Designing a minibinder against a fungal phosphotyrosine phosphatase

The target was a low molecular weight phosphotyrosine protein phosphatase from Dikarya, an enzyme that removes phosphate from tyrosine. The binding site lay mostly on its loops, with a helical patch alongside.

Target sequence: MSLKISVLFVCLGNICRSPMAEAVFRDEVQKAGVSDHFDIIDSCGTGAWHVGNLPDPRTVDVLTANGIYTEHLARKLKLTDFKKFDYVFAMDRSNLQNIKRVCPSDAKTQVALFGDYGSTGVSKIVEDPYYGGDDGFQLCYEQLVDFSRNFIQKVVR

The starting design, a 64-residue minibinder: QSDEELEARMGQIILRILEKRYGKKEGERIFHRFIHRQSDKYGANPMPSEAQLFKDLEELIAEQ

Structure prediction before any mutation:
């Protein structure tokens, strides 16, 4: 019996970047035909400001343009997430720092930037696209596809 | 009610305060800035007391 991998994506508000990461990753797992290797795929925020909200319309627009749908409702990172997930992936270094500050010292969870799996020449940081116009959301999408594919190749062997 | 539900309600209240003061577009912009400052101060820890939260908000407003 093989162990299944659970993955959690984390940004500040859980409406722009991390719901996009969750949706993209789930889609890439399905396209690669490796769904049997994964258990829980989810996302959350370091803050609770948008809890209960659907993703930002611009995130939804980018996902829909690529045939991807999400009904994710924003939620805050919980201590129990460090028991449920094998990987907790930050979108940027502020997210990473904030996750590490609350991560229990005895957790076995791997906490890292998702971009640590990025191809050469792809920026490791998924920048907050809120102020950068629609191009920023498209850039986030492209980064998250790259990171997702590389991560899947590395852990599914 | 959970702490998460309380935090969400406080977010809605703060957004409405900012929208009333600055209009919808500018209120949302300032709200986004506010939540980043809260993240820098408190990380993923529980929301500060309501008194501290509104003190933090007044500090941001004073900078505008």
């Amino acid at each position: 019996m093989s162990l299944k991998i659970s993955v959690l994506f984390v940004c500040l508000g859980n409406i722009c970047r991390s719901p996009m990461a969750e949706a993209v990753f789930r889609d890439e797992v399905q396209k690669a035909g490796v769904s049997d290797h994964f258990d829980i795929i989810d996302s959350c925020g370091t803050g609770a400001w948008h809890v209960g909200n659907l993703p930002d319309p611009r995130t939804v627009d980018v996902l829909t343009a690529n045939g991807i749908y999400t009904e994710h409702l924003a939620r805050k990172l919980k201590l129990t997430d460090f028991k449920k997930f094998d990987y907790v992936f930050a979108m940027d270094r502020s997210n990473l720092q904030n996750i590490k500050r609350v991560c229990p010292s005895d957790a076995k969870t791997q906490v890292a930037l998702f971009g640590d799996y990025g191809s050469t020449g792809v920026s490791k940081i998924v920048e907050d696209p809120y102020y950068g116009g629609d191009d920023g959301f498209q850039l986030c999408y492209e980064q998250l596809v790259d990171f997702s594919r590389n991560f899947i190749q590395k852990v599914v062997r | 009610q959970s702490d998460e539900e309380l935090e969400a309600r406080m977010g809605q209240i703060i957004l409405r305060i900012l929208e009333k003061r600055y209009g919808k577009k500018e209120g949302e912009r300032i709200f986004h800035r506010f939540i980043h400052r809260q993240s820098d101060k408190y990380g993923a820890n529980p929301m500060p007391s309501e008194a501290q939260l509104f003190k933090d908000l007044e500090e941001l407003i004073a900078e505008q």

The binder's first helix lay against the target's Ala48, Val51 and Lys76. Its second helix ran across Leu12, Trp49, His50, Asp128, Tyr130 and Tyr131, and the following loop reached Thr46, Lys76 and Val102. Every structure and outcome here came from computation, and no affinity was measured. Each mutant was made from the working design, the best so far, and compared with it.

The first mutant, Gly43→Leu in the binder's loop, left the modelled interaction about the same. Glycine had only grazed the target, whereas leucine rested against its Asn98 and Arg101. But the binder's Ser39 lost a hydrogen bond to Asn98, and its Ala44 left Thr46 and Val102, while new hydrogen bonds appeared elsewhere. Gains and losses may have cancelled, and glycine stayed.

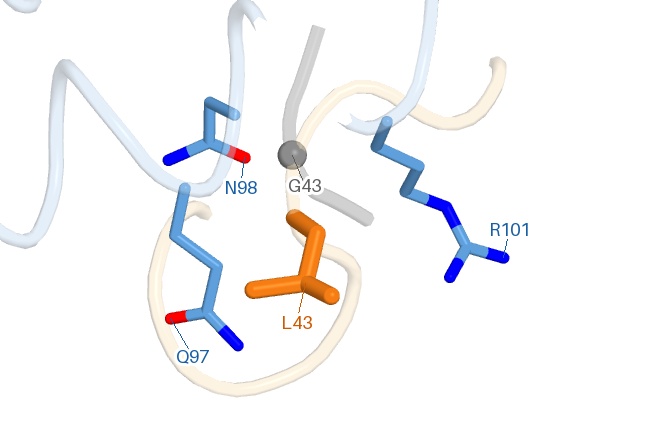
Gly43→Leu beside the target's Gln97, Asn98 and Arg101, with the old side chain gray, the new one orange and target residues blue. These views use one predicted model apiece and draw its polar contacts as dashes; the discussion ignores those that don't recur across predictions.

His32→Met, in the second helix, was computed to be unfavorable. Histidine had lain against the target's Tyr130 and Tyr131 and hydrogen-bonded to Asp128. Methionine still touched both tyrosines, but offered neither that bond nor a flat ring. Either loss might have mattered, and histidine was kept.

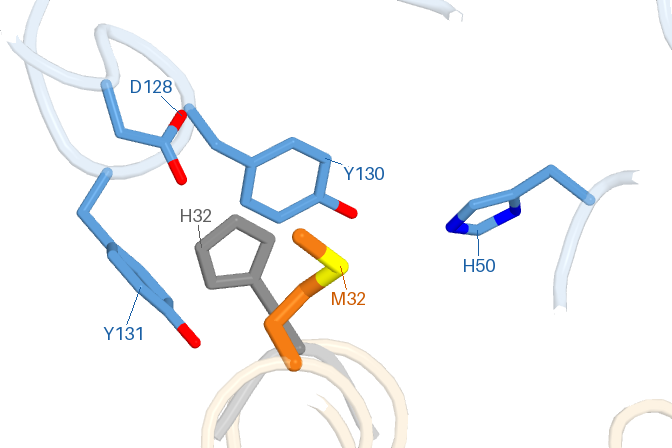
His32→Met with the target's His50, Asp128, Tyr130 and Tyr131.

Glu4→Gln + Tyr42→Phe was predicted to be harmless, though no improvement. In the first helix, Gln4 kept glutamate's contacts with the target's Val51 and Lys76 and added a hydrogen bond to the Lys76 backbone. Position 42, in the second helix, had no lasting contact with either side chain. Neither edit was adopted.

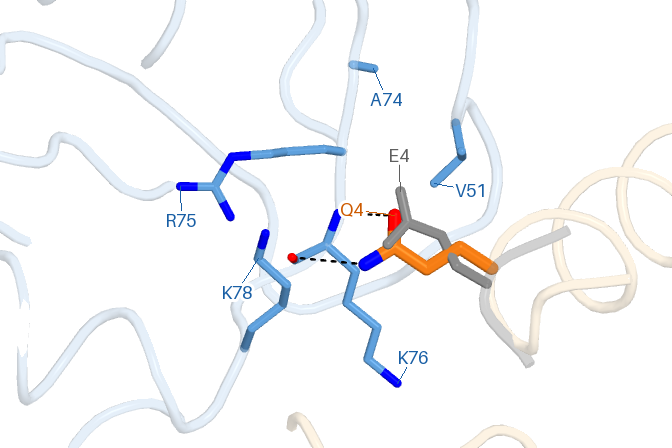
Glu4→Gln with the target's Val51, Ala74, Arg75, Lys76 and Lys78.

With Gly11→Leu + Arg29→Glu, the modelled interaction got much weaker, and the binder could no longer be placed reliably. Gly11, in the first helix, had sat just within reach of the target's Trp49, so leucine may have lacked room. Arg29, in the second, had leaned on Tyr131 and made a backbone hydrogen bond to it, and glutamate reversed the charge there. Either edit could have been responsible, and both were dropped.

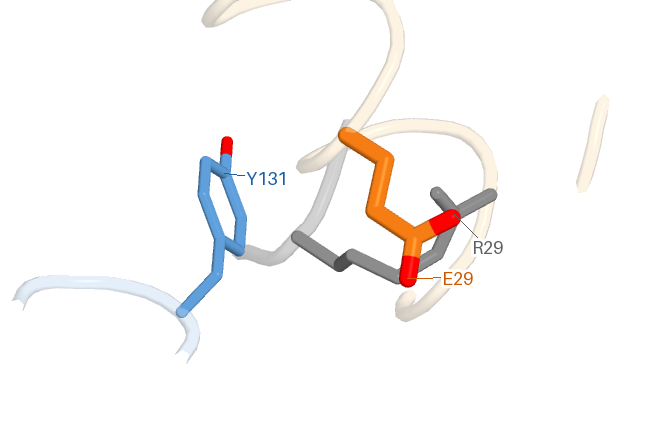
Arg29→Glu with the target's Tyr131.

For Glu4→Asp + Glu19→Ile, the predicted effect was positive. The shorter acid at position 4 stayed against the target's Lys76 and exchanged Val51 for Ala48, perhaps a closer fit for a negative charge near the lysine. Position 19, also in the first helix, made no steady contact before or after, so any effect there was presumably indirect. The credit could not be divided, and both edits entered the working design.

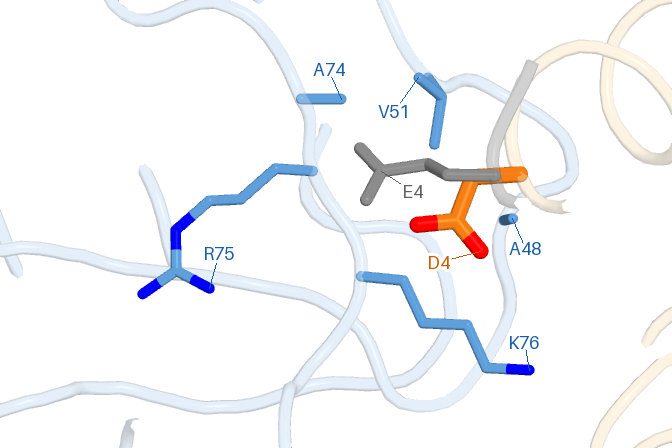
Glu4→Asp with the target's Ala48, Val51, Ala74, Arg75 and Lys76.

Ile35→Tyr, in the second helix, was expected to reduce affinity. Isoleucine had nestled against the target's Leu12 and Trp49. Tyrosine kept those contacts, reached Gly47 and His50, and hydrogen-bonded to the backbone of Gly47, Ala48 and Trp49, while the binder's His32 lost a bond it had by then made to Tyr131. The richer contacts did not explain the result, though a large polar ring may have been costly to bury here. Isoleucine remained.

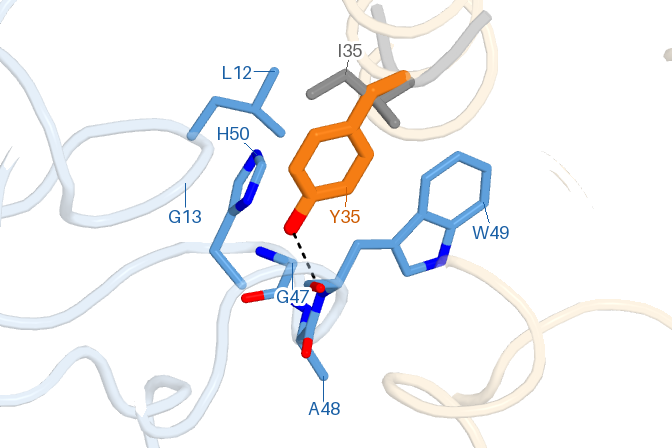
Ile35→Tyr with the target's Leu12, Gly13, Gly47, Ala48, Trp49 and His50.

Glu28→Gln + Arg29→Lys made little predicted difference. Position 28, in the second helix, only brushed the target's Tyr130 either way. Lysine, long and positive like arginine, preserved the contact with Tyr131 and the backbone hydrogen bond. The working design stayed as it was.

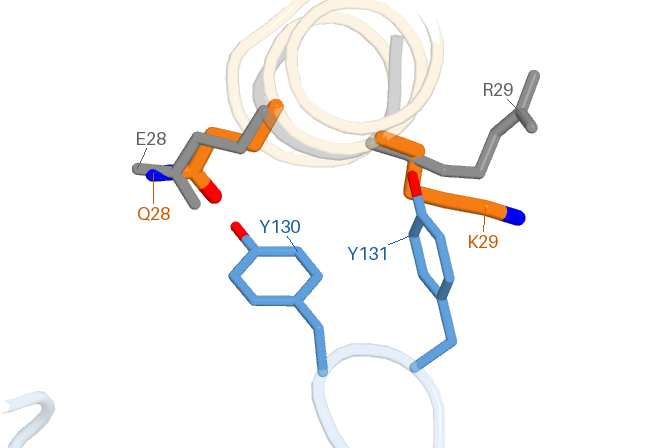
Glu28→Gln and Arg29→Lys with the target's Tyr130 and Tyr131.

His32→Phe was computed to be neutral. Phenylalanine gave up histidine's hydrogen bonds to the target's Asp128 and Tyr131, yet lay against both residues and Tyr130. Since methionine had also lacked the Asp128 bond and fared worse, a flat ring beside the tyrosines probably counted for more than that bond alone. Histidine stayed in place.

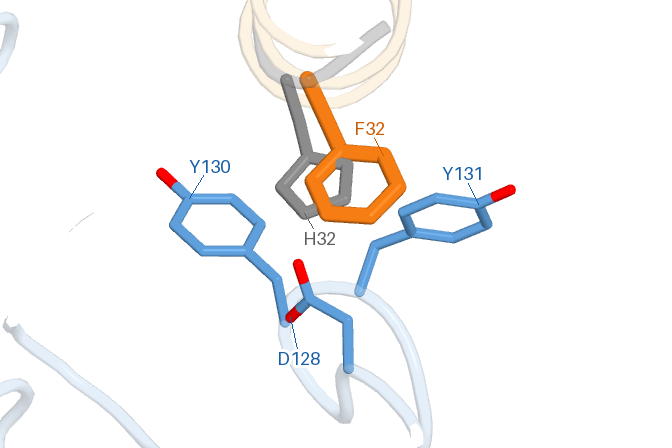
His32→Phe with the target's Asp128, Tyr130 and Tyr131.

The loop edit Ala44→Trp was predicted to be harmful. Alanine had touched the target's Thr46 and Val102 and made a backbone hydrogen bond to Lys76. Tryptophan spread onto Lys76 and Leu77 as well, but its backbone bonded to Asn98 instead. Elsewhere, the binder's Asp4 gained a salt bridge to Lys76 while leaving Ala48, and its His32 and Leu53 each lost an interaction. The bulky ring may have nudged the binder out of its seat, and it was not kept.

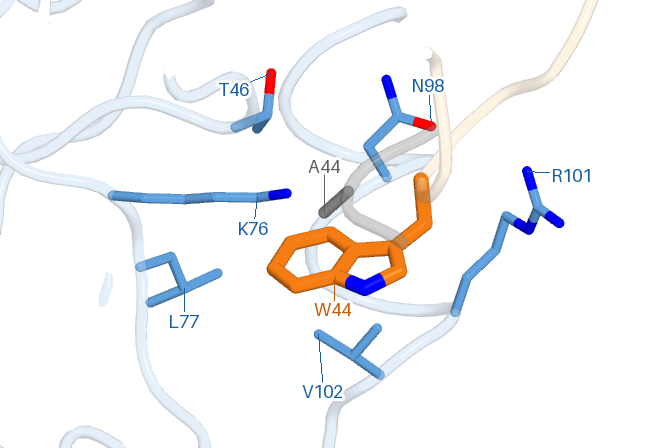
Ala44→Trp with the target's Thr46, Lys76, Leu77, Asn98, Arg101 and Val102.

Glu7→Gln, in the first helix, made the modelled interaction stronger. Both side chains touched the target's Ala48 and Trp49 and hydrogen-bonded to the Ala48 backbone, but glutamine gave up a salt bridge to Lys76. With no contact gained, the reason was uncertain. A neutral amide may have been easier to bury against this loop, and it can donate a hydrogen bond as well as accept one. Gln7 joined the working design.

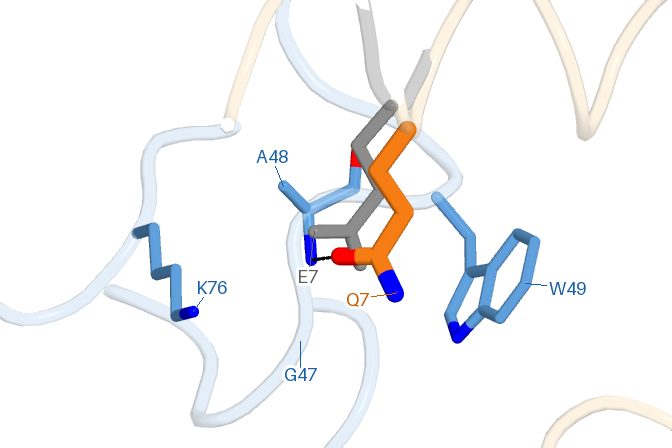
Glu7→Gln with the target's Gly47, Ala48, Trp49 and Lys76.

Asp4→Asn + Leu53→Glu had a negative predicted effect. Asparagine met the target's Ala48 and Lys76 just as aspartate had, and position 53, in the third helix, only skimmed Trp49 in both forms. Removing a charge near the lysine might have hurt, as might placing one near the tryptophan, but the contacts could not settle it. Both edits were set aside.

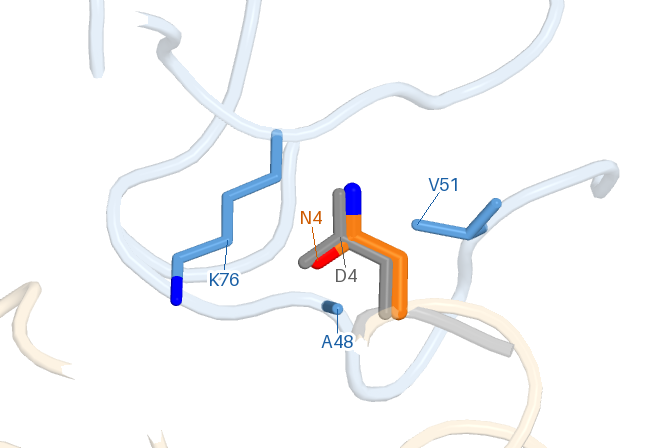
Asp4→Asn with the target's Ala48, Val51 and Lys76.

Asp4→Phe was expected to reduce affinity sharply. Phenylalanine touched the same target residues, Ala48 and Lys76, so the contacts gave no explanation. A large nonpolar ring probably suited this spot beside a charged lysine much less than a small polar group did. Aspartate was retained.

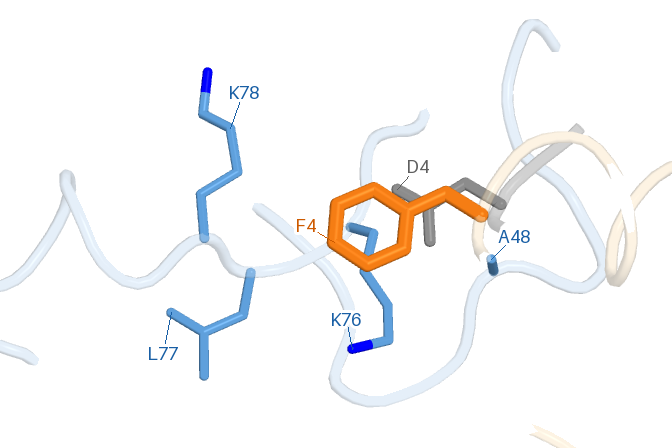
Asp4→Phe with the target's Ala48, Lys76, Leu77 and Lys78.

The modelled interaction was essentially unchanged by Glu28→His. Like glutamate, and glutamine earlier, histidine made only glancing contact with the target's Tyr130, suggesting that this side chain contributed little. Glutamate stayed.

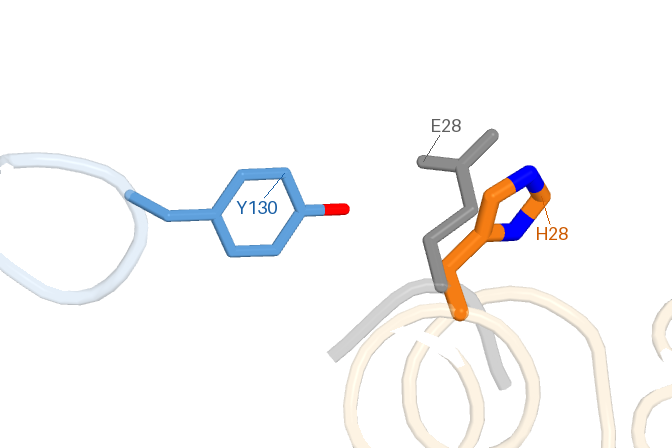
Glu28→His with the target's Tyr130.

Ala44→Ile was predicted to be helpful. In the working design, alanine had touched the target's Thr46 and made its backbone bond to Lys76. Isoleucine kept both, added contacts with Asn98 and Val102, and formed another backbone bond, to Asn98. The binder's Met47 also reached Trp49, although its His32, His36 and Ser39 each lost an interaction. Tryptophan had reached Asn98 too, but at the expense of the Lys76 bond, so a medium-sized nonpolar group seemed to fill the space without displacing the loop. Ile44 was carried forward.

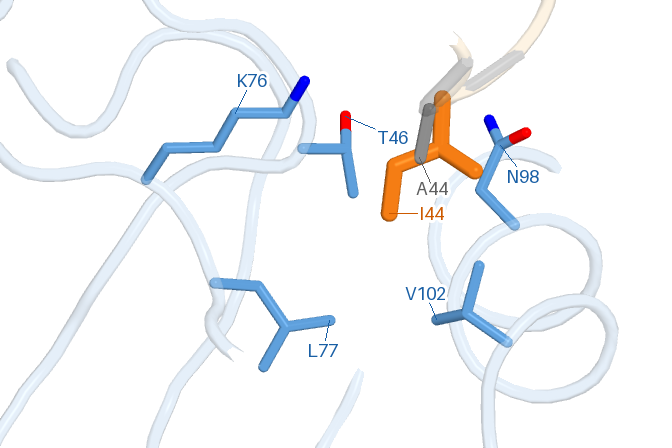
Ala44→Ile with the target's Thr46, Lys76, Leu77, Asn98 and Val102.

Gln38→Ala, in the second helix, weakened the modelled interaction. Glutamine had lain along the target's Trp49, which alanine could hardly reach. The binder's His32 regained its bond to Tyr131, but that apparently did not make up for uncovering the tryptophan. Glutamine was kept.

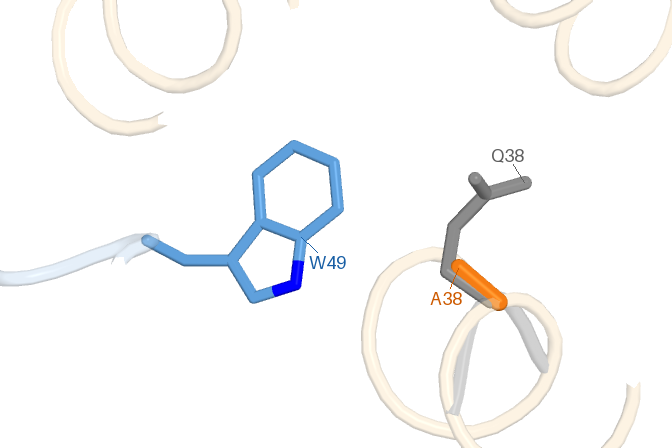
Gln38→Ala with the target's Trp49.

Gln7→Leu + Glu28→Tyr was computed to be strongly unfavorable. Leucine still touched the target's Ala48 and Trp49 but could not hydrogen-bond to the Ala48 backbone. Tyr28 lost the backbone bond that Glu28 now made to Tyr130. The binder shifted, and its Arg33 and Ile44 lost backbone bonds to Tyr131 and Asn98. Losing the polar group at position 7 was a plausible cause, but tyrosine's bulk could not be excluded. Neither edit was taken up.

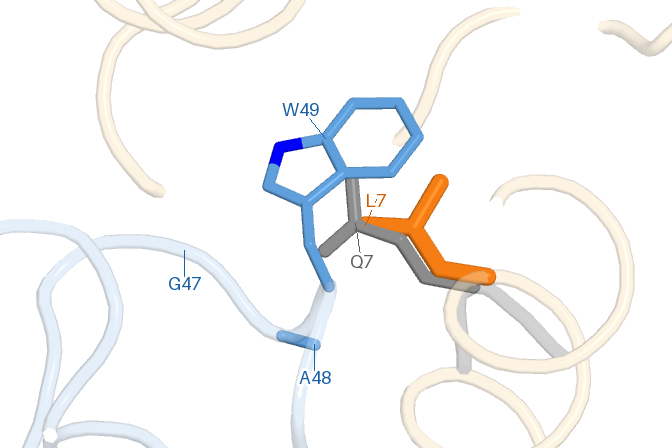
Gln7→Leu with the target's Gly47, Ala48 and Trp49.

The best design overall carried Glu4→Asp + Glu7→Gln + Glu19→Ile + Ala44→Ile. Its modelled interaction was far stronger than that of the start, and its interface was predicted with confidence.

Final sequence: QSDDELQARMGQIILRILIKRYGKKEGERIFHRFIHRQSDKYGINPMPSEAQLFKDLEELIAEQ

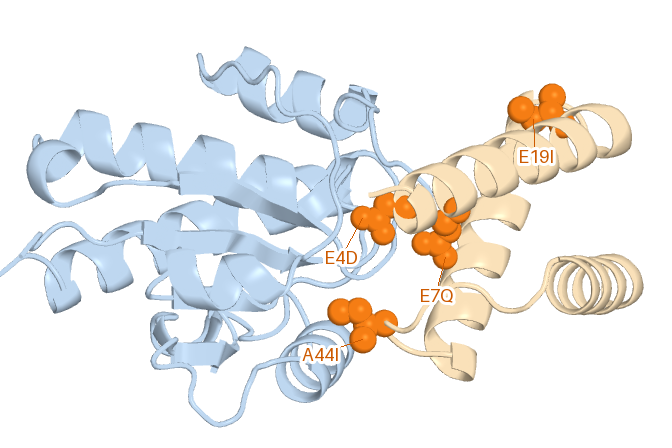
The final complex, with the target pale blue, the binder pale orange and the side chains that differ from the start as orange spheres.

The predictions favored a binder that surrounded the target's Trp49, using Gln7, Phe34, Ile35, Gln38, Met47 and Leu53, while its Phe31 met His50 and its His36 and Ser39 covered Leu12. Within that group, they preferred a compact nonpolar side chain at 35, one long enough to reach the tryptophan at 38, and a neutral amide bonded to the Ala48 backbone at 7. Beside the target's Tyr130 and Tyr131, they favored a ring at binder position 32 and accepted arginine or lysine at 29. Near the target's Lys76, they favored a small polar residue at binder position 4, with aspartate in the best design, and a medium-sized nonpolar one at 44, reaching Thr46, Asn98 and Val102.

The predictions argued against large aromatics at binder positions 4, 35 and 44, methionine at 32 and alanine at 38. They also disfavored Leu11 with Glu29, Asn4 with Glu53, and Leu7 with Tyr28, although these were judged only as pairs. On this target, extra contacts alone did not ensure a stronger predicted interaction, and the fit of each side chain appeared to matter more.